The starting design was a 120-residue nanobody modelled against competence protein ComG from Pontibacillus, or possibly one domain of that protein. It sat across a surface made mostly of strands, touching it with all three complementarity-determining regions (CDRs) and part of its framework.

Target sequence: MFLFFNASLLQLQTGQKLTTNEKEQLHLETLFQMGNATLQQEANALQENDEKTYRFPYGTVTVEYVILASNDIQAQFTMVTSEGSKKIVNRKIYVDP

Starting nanobody: QVQLQESGGGSVQAGGSLRLSCVASGSTSRISIMDWYRQAPGKQRELVAGILTRGSTEYGDFVKGRFTISRDNAKNTVYLQMDSLKPEDTAVYYCAATPWLNRSGGPDYWGHGTQVTVSS

The two are predicted to dock like this:
């Protein structure tokens, strides 16, 4: 009984922390999806290695990208929420001929 | 492999200015992002400013145009010009660096920090 009660209290504290982190992770994921989609829409028109900043509701996405020999794009996405959370994601974007 | 050395911290009256410097040494050729973070006692570390290789910048919301990050690639140095300082800007300021294609999702290298104290 006592050990089960203490384990339940630890889960509640972890749940409260995870709920806060989950909200910010949803914002970071949304920013990534919007930035990734925007870069993909422009991908065929990109001519040189460069950096771009996309401003969205609740934050920004800055992308450093390199055009590969295959004409695909290697991108590093930096998401910053309005609350100051930051995440970096690397993706290869395949460009259809 | 990368060492970061901050300088320029100190004490200043509210409304004053300071300029922080961070010199990167070691294997710096693949550094993609240089950041300034800060941490006040009892608070979590928070982003102040970041700058990418080609000059794109980002700032924490609390900056509100008061701080400017810049980079001198020839000297492997980033600067943080801090103007209109407020007592709430009192913190240890850290330089941080992220290599291109890192797997950690955040800065891999950190300096030791420099104290900034803003008096009323």

Residues are numbered sequentially along each chain, not by an antibody scheme. The nanobody's CDR2 gathered around target Glu51, while CDR3 lay along target Gln74 to Gln76 and made backbone hydrogen bonds to target Ile88 and Asn90. CDR1 reached target Glu64 and formed a salt bridge from Asp35 to target Lys86. Framework Leu47 rested against target Val80 and Lys86.

All structures and changes in binding described here came from computation, not measurement. Each design was made from the incumbent, the best design up to that point, and compared with it. All substitutions were in the nanobody.

## Design 1: positions 33 and 101

Isoleucine 33 was changed to histidine, and leucine 101 to tyrosine. Ile33 had rested on target Ile88, while Leu101 touched target Gln74 and Asn90 and bonded through its backbone to target Gln76. The design ranked far worse, with no reliable binding arrangement. The rigid rings may have fitted poorly where branched chains had been, but either could have been responsible.

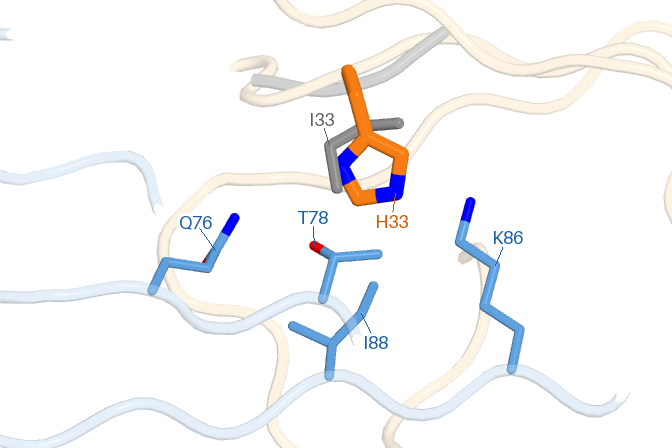
Isoleucine 33 to histidine, overlaid on the earlier pose near target Gln76, Thr78, Lys86 and Ile88, with the old side chain gray, the new one orange and target residues blue. Here and below, any dashes link polar atoms that lie close in one sampled model; some don't hold up in repeat predictions, and the text doesn't count them.

## Design 2: position 52

Leucine 52, which lay against target Glu51 and Thr62, was changed to alanine. This alone was predicted to impair binding severely, and the complex could not be modelled with confidence. Alanine keeps only a methyl group, so it probably lost the nonpolar contact that leucine made with the carbon atoms of these polar neighbours.

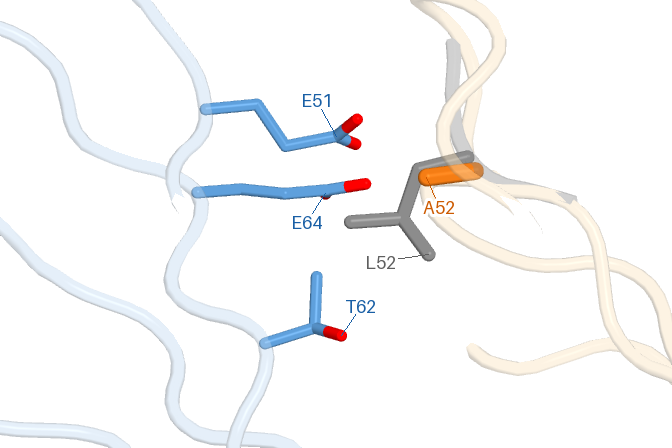
Leucine 52 to alanine, beside target Glu51, Thr62 and Glu64.

## Design 3: positions 52 and 100

Leucine 52 was changed to tryptophan, and tryptophan 100 to asparagine. Leu52 had contacted target Glu51 and Thr62, and Trp100 had spread over target Glu64, Val66, Gln74, Ala75 and Gln76. The pair scored far below the incumbent and left the placement uncertain. Tryptophan may have crowded position 52, while asparagine could hardly cover the surface of an indole ring at 100.

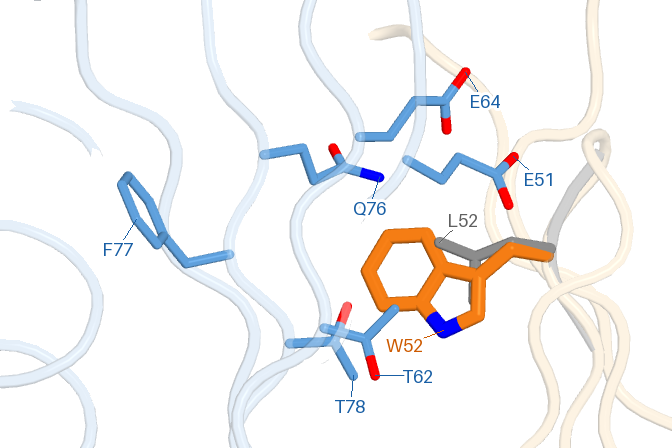
Leucine 52 to tryptophan, overlaid on the earlier pose near target Glu51, Thr62 and Glu64.

## Design 4: positions 52, 54 and 55

The substitutions were leucine 52 to serine, arginine 54 to lysine and glycine 55 to serine. Beside Leu52, Arg54 had touched target Asp50 and Glu51 and hydrogen-bonded to Glu51 and the target's Asn49 backbone. Gly55 only grazed target Glu51. Together the changes were expected to hurt greatly, and no dependable pose emerged. Lysine kept the positive charge, but shortening Leu52 might alone have explained the loss.

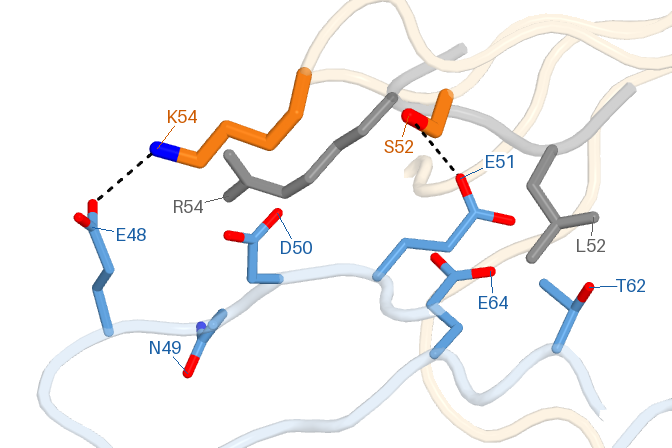
Arginine 54 to lysine and leucine 52 to serine, with target Asn49, Asp50, Glu51 and Thr62.

## Design 5: positions 32, 52 and 55

Serine 32 was changed to arginine, leucine 52 to glutamine and glycine 55 to tyrosine. Ser32 had hydrogen-bonded to target Glu64 and Gln76, and the other two lay by target Glu51. The result ranked far worse and had no trustworthy pose. Arginine can pair with glutamate, but any such benefit may have been outweighed by added bulk or by the polar group at 52.

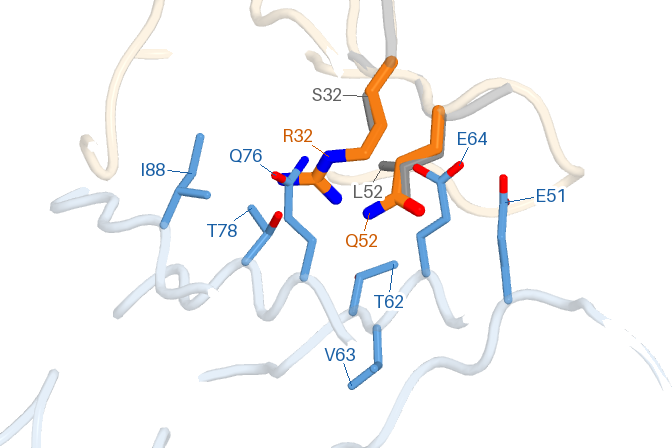
Serine 32 to arginine and leucine 52 to glutamine, overlaid on the earlier pose near target Glu51, Thr62, Glu64 and Gln76.

## Design 6: positions 54, 56 and 58

This design changed arginine 54 to tyrosine, serine 56 to leucine and glutamate 58 to histidine. Arg54 and Ser56 had both bonded to target Glu51, and Glu58 touched target Val80. It scored far below the incumbent, without a credible placement. Removing a positive charge and a small hydrogen-bond donor plausibly left CDR2 ill matched to the acidic patch.

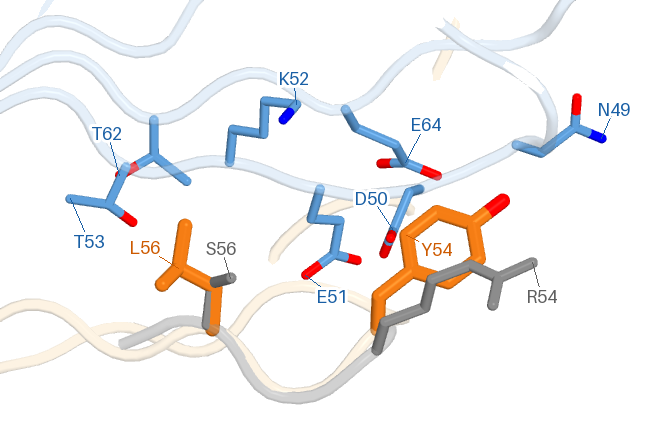
Arginine 54 to tyrosine and serine 56 to leucine, overlaid on the earlier pose near target Asn49, Asp50, Glu51 and Thr53.

## Design 7: position 101

Leucine 101 was changed to glycine, removing the side chain that touched target Gln74 and Asn90. The substitution was predicted to be very harmful, and the pose became uncertain. Glycine can still form backbone hydrogen bonds, but it adds flexibility. With the surrounding sequence as it stood, the loop may have needed leucine to hold it in place.

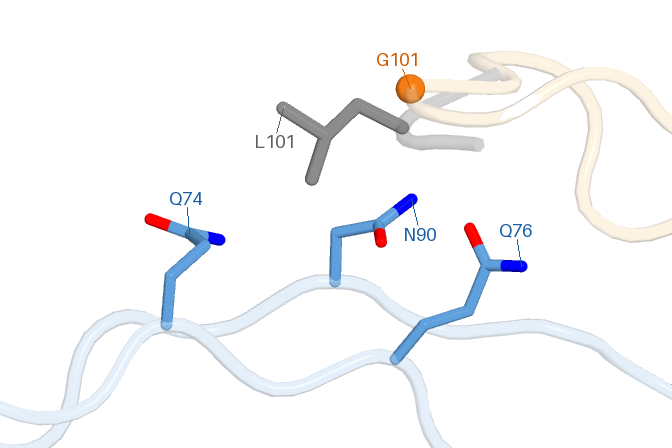
Leucine 101 to glycine, overlaid on the earlier pose near target Gln74, Gln76 and Asn90.

## Design 8: positions 52 and 100

Leucine 52 was changed to asparagine, and tryptophan 100 to serine. The former had lain on target Glu51 and Thr62, the latter across the strands bearing target Val66 and Gln76. The design ranked far worse and could not be placed reliably. Asparagine is close to leucine in size but polar, and serine is much smaller than tryptophan, so both sites probably lost nonpolar contact.

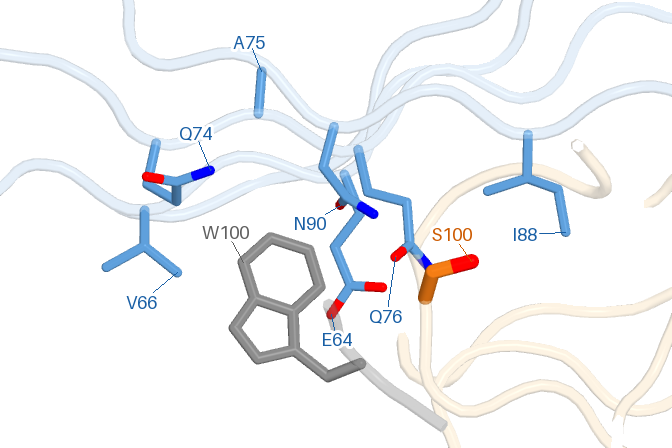
Tryptophan 100 to serine, overlaid on the earlier pose near target Glu64, Val66, Gln74 and Gln76.

## Design 9: positions 58 and 103

Glutamate 58 was changed to asparagine, and arginine 103 to serine. Glu58 had touched target Val80, whereas Arg103 had no persistent target contact. The pair was predicted to improve binding and became the incumbent. Asn58 still touched target Val80, Ser103 made no steady contact, and Trp100 lost its contact with target Gln74. A neutral residue may sit more comfortably beside valine, but the contacts did not explain the gain or show which substitution produced it.

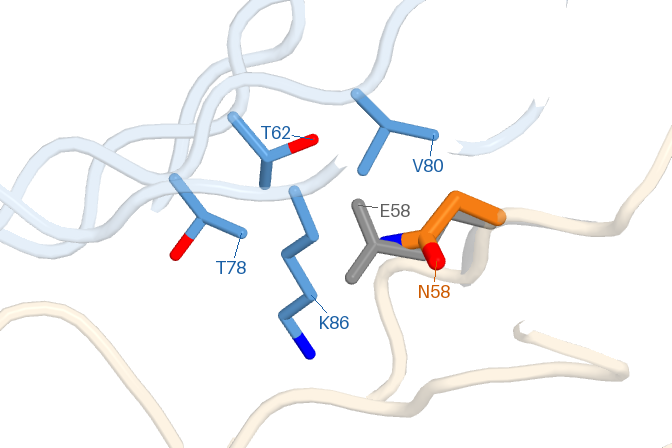
Glutamate 58 to asparagine, with target Thr62, Thr78, Val80 and Lys86.

## Design 10: positions 33, 100 and 102

Isoleucine 33 was changed to tyrosine, tryptophan 100 to serine and asparagine 102 to serine. Ile33 had touched target Ile88, Trp100 covered target Glu64, Val66 and Gln76, and the Asn102 backbone bonded to target Asn90. The combination scored far below the new incumbent, with no convincing pose. Losing the indole and crowding position 33 were both plausible causes.

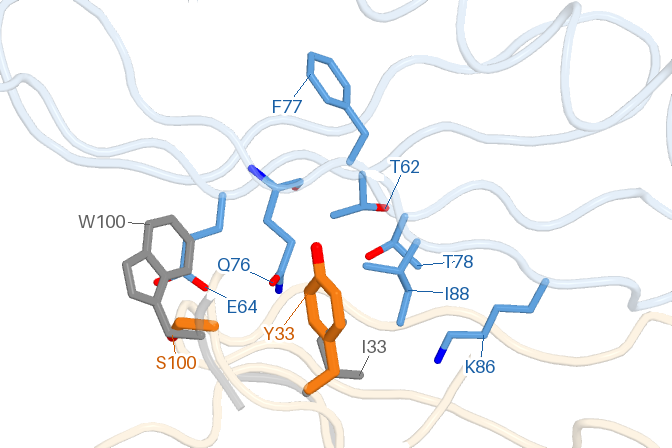
Isoleucine 33 to tyrosine and tryptophan 100 to serine, overlaid on the earlier pose near target Glu64, Gln76, Thr78 and Ile88.

## Design 11: positions 56, 101 and 107

The substitutions were serine 56 to asparagine, leucine 101 to threonine and proline 107 to asparagine. Ser56 had bonded to target Glu51, Leu101 contacted target Gln74 and Gln76, and Pro107 had no regular partner. The changes were expected to hurt badly.

Asn56 bonded to target Glu51 and Thr53 but lost the backbone bond at that position. Thr101 only brushed target Gln74 and Asn90, and Asn107 found no steady contact. Although Trp100 gained contact with target Gln74 and Ala75, the backbone bonds from Asn102 to target Asn90 and from Gly105 to target Ile88 disappeared. CDR3 had probably loosened, perhaps partly through losing proline's stiffness.

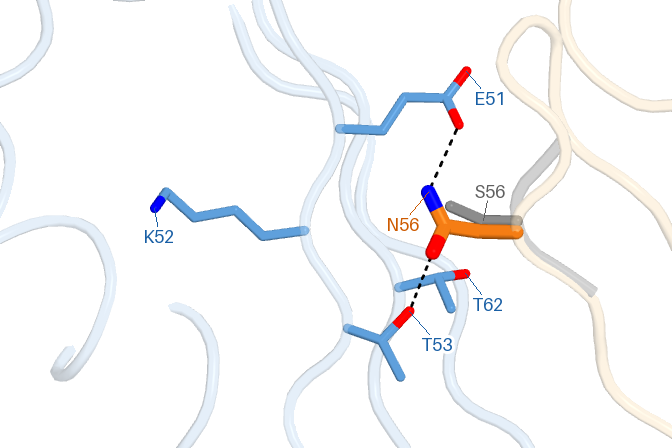
Serine 56 to asparagine, with target Glu51, Lys52, Thr53 and Thr62.

## Design 12: positions 56 and 101

Serine 56, hydrogen-bonded to target Glu51, was changed to lysine, and leucine 101, lying on target Gln74, to serine. This design ranked far worse and lacked a reliable pose. Despite its complementary charge, lysine may have been too long to reproduce serine's close fit to the glutamate, though the change at 101 could also have contributed.

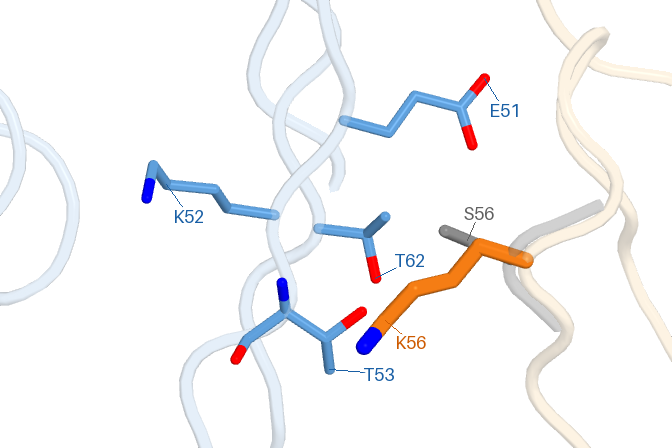
Serine 56 to lysine, overlaid on the earlier pose near target Glu51, Lys52, Thr53 and Thr62.

## Design 13: positions 32, 101 and 105

Serine 32 was changed to tryptophan, leucine 101 to valine and glycine 105 to glutamine. Ser32 and the Leu101 backbone had bonded to target Gln76, and Gly105 paired with the backbone of target Ile88. The set was predicted to be very harmful, leaving the placement in doubt. Large side chains at 32 and 105 may have obstructed the close approach those bonds required.

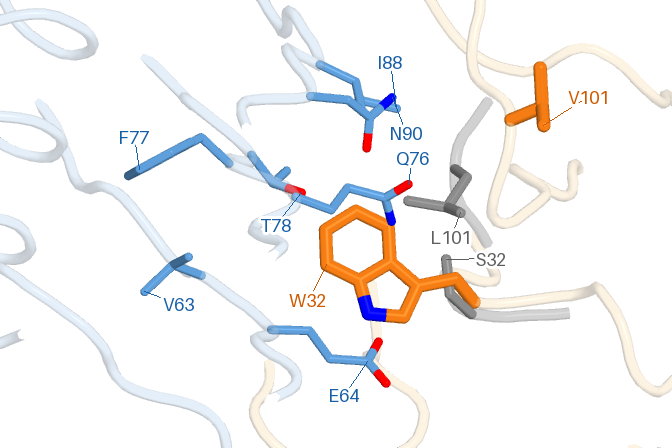
Serine 32 to tryptophan and leucine 101 to valine, overlaid on the earlier pose near target Glu64, Gln76, Ile88 and Asn90.

## Design 14: positions 53, 101 and 106

Threonine 53 was changed to histidine, leucine 101 to serine and glycine 106 to isoleucine. The Thr53 backbone had bonded to target Glu51, Leu101 contacted target Gln74 and Gln76, and Gly106 grazed target Ile88. The design scored about level with the incumbent, which was retained.

His53 kept the backbone bond, while Ser101 and Ile106 only brushed target Asn90 and Ile88, respectively. Pro99 gained a backbone bond to target Gln76, and Trp100 reached target Gln74 and Ala75. These gains may have offset the lost leucine, suggesting that its importance depended on the rest of the sequence.

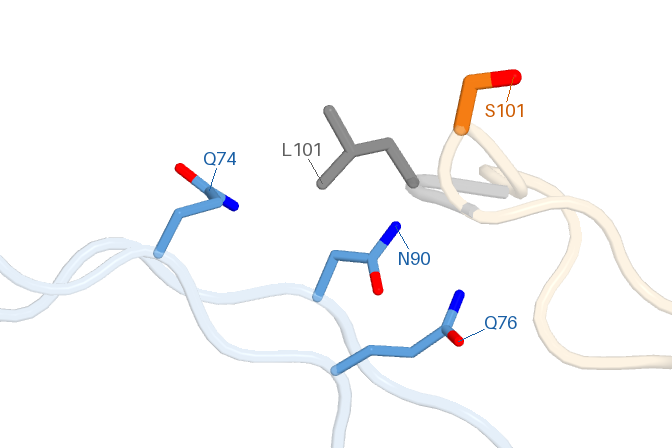
Leucine 101 to serine, with target Gln74, Gln76 and Asn90.

## Design 15: position 58

Asparagine 58, which touched target Val80, was changed to tyrosine. The design ranked better and became the incumbent. Tyr58 lay across target Thr78, Val80 and Lys86 and hydrogen-bonded to the lysine, while framework Asp61 lost contact with target Ser82. This single substitution deserved the credit, probably because a broad ring with a polar tip suited a patch mixing nonpolar and polar atoms.

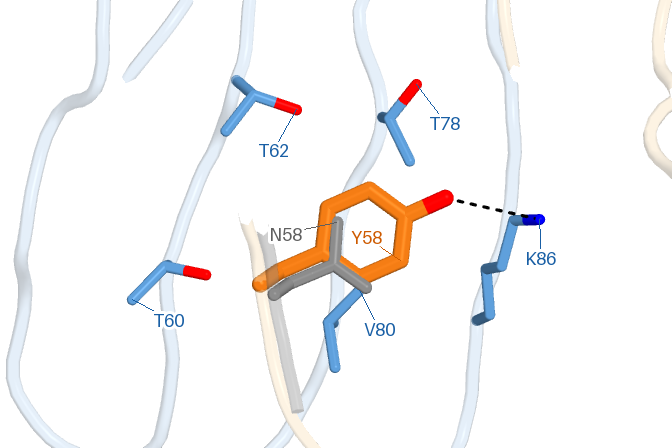
Asparagine 58 to tyrosine, with target Thr78, Val80 and Lys86.

## Design 16: positions 33, 101 and 102

Isoleucine 33 was changed to asparagine, leucine 101 to glycine and asparagine 102 to serine. In the incumbent, Ile33 only skimmed target Gln76, Thr78, Lys86 and Ile88. Leu101 touched target Gln74 and Asn90 and bonded to target Gln76, and the Asn102 backbone bonded to target Asn90. The combination was predicted to improve binding, and all three substitutions were carried forward.

Asn33 hydrogen-bonded to target Thr78. Gly101 kept the backbone bond to target Gln76, and the Ser102 backbone bonded to both target Gln76 and Asn90. Elsewhere, Pro99 gained a backbone bond to target Gln76, Thr53 bonded to target Glu64 and Trp100 reached target Tyr65, although Tyr58 lost its bond to target Lys86.

Gly101 had been predicted to be very harmful alone in design 7. Here, with different neighbours, its flexibility may have let CDR3 settle around target Gln76, but no one substitution could be credited.

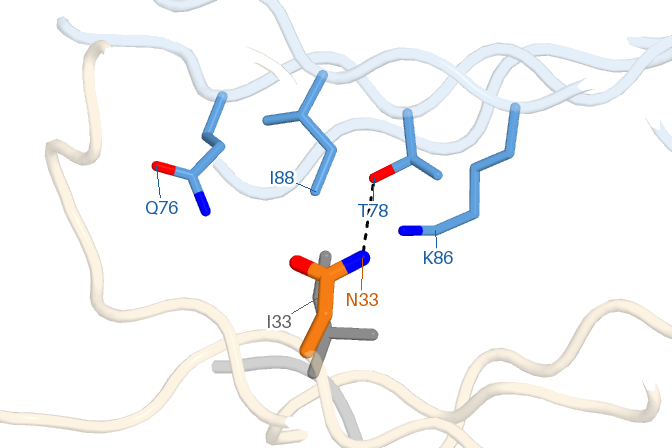
Isoleucine 33 to asparagine, with target Gln76, Thr78, Lys86 and Ile88.

## Design 17: position 53

Threonine 53, which bonded to target Glu64 and through its backbone to target Glu51, was changed to tyrosine. The substitution was predicted to be harmless but no real help, so the incumbent stayed. Tyr53 kept only the backbone bond. As with histidine earlier, this suggested that the main chain mattered more here than the side chain.

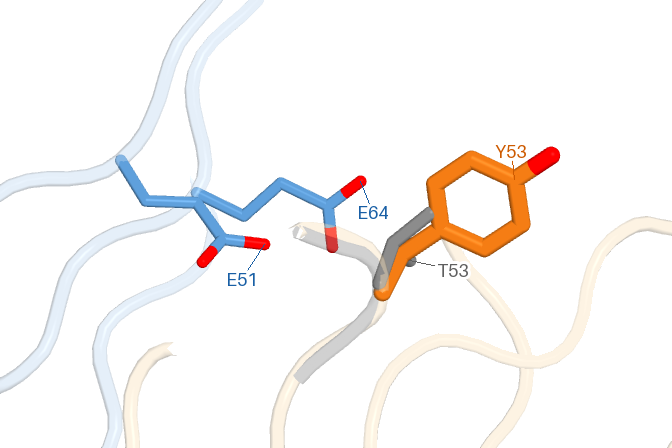
Threonine 53 to tyrosine, with target Glu51 and Glu64.

## What the predictions favored

Design 16 was the best overall, ranking far better than the start and having a confidently modelled interface. It carried Asn33, Tyr58, Gly101, Ser102 and Ser103, and its unchanged Arg30 formed a salt bridge with target Glu64.

Its sequence: QVQLQESGGGSVQAGGSLRLSCVASGSTSRISNMDWYRQAPGKQRELVAGILTRGSTYYGDFVKGRFTISRDNAKNTVYLQMDSLKPEDTAVYYCAATPWGSSSGGPDYWGHGTQVTVSS

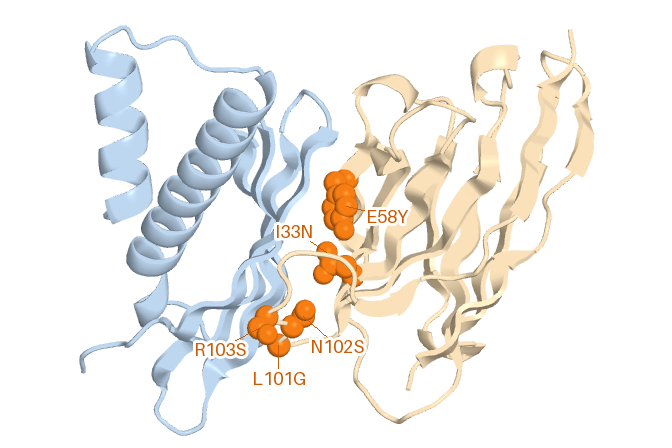
The final complex, with the target pale blue, the nanobody pale orange and side chains that differ from the start as orange spheres.

Around target Glu51 and Thr62, the predictions favored a medium-sized nonpolar leucine at nanobody position 52, flanked by positively charged Arg54 and small, polar Ser56. Every replacement of these residues ranked far worse, though only Leu52 was tested alone. Position 53 tolerated rings while keeping its backbone bond.

Broad aromatic side chains were favored at two sites: Tyr58 over target Thr78, Val80 and Lys86, and Trp100 over the strands bearing target Val66 and Gln76, although Trp100 was only replaced in combinations. Compact polar residues suited positions 32 and 33, facing target Glu64 and Thr78. Asp35 and Leu47, never varied, kept their contacts with target Lys86.

Along CDR3, the predictions favored backbone hydrogen bonds to target Gln76, Ile88 and Asn90, with small residues at 101, 102 and 105 in the best design. They argued against replacing Leu52 or Trp100, adding bulk at 32, 33, 56 or 105, and stripping the side chain from 101 without accompanying changes.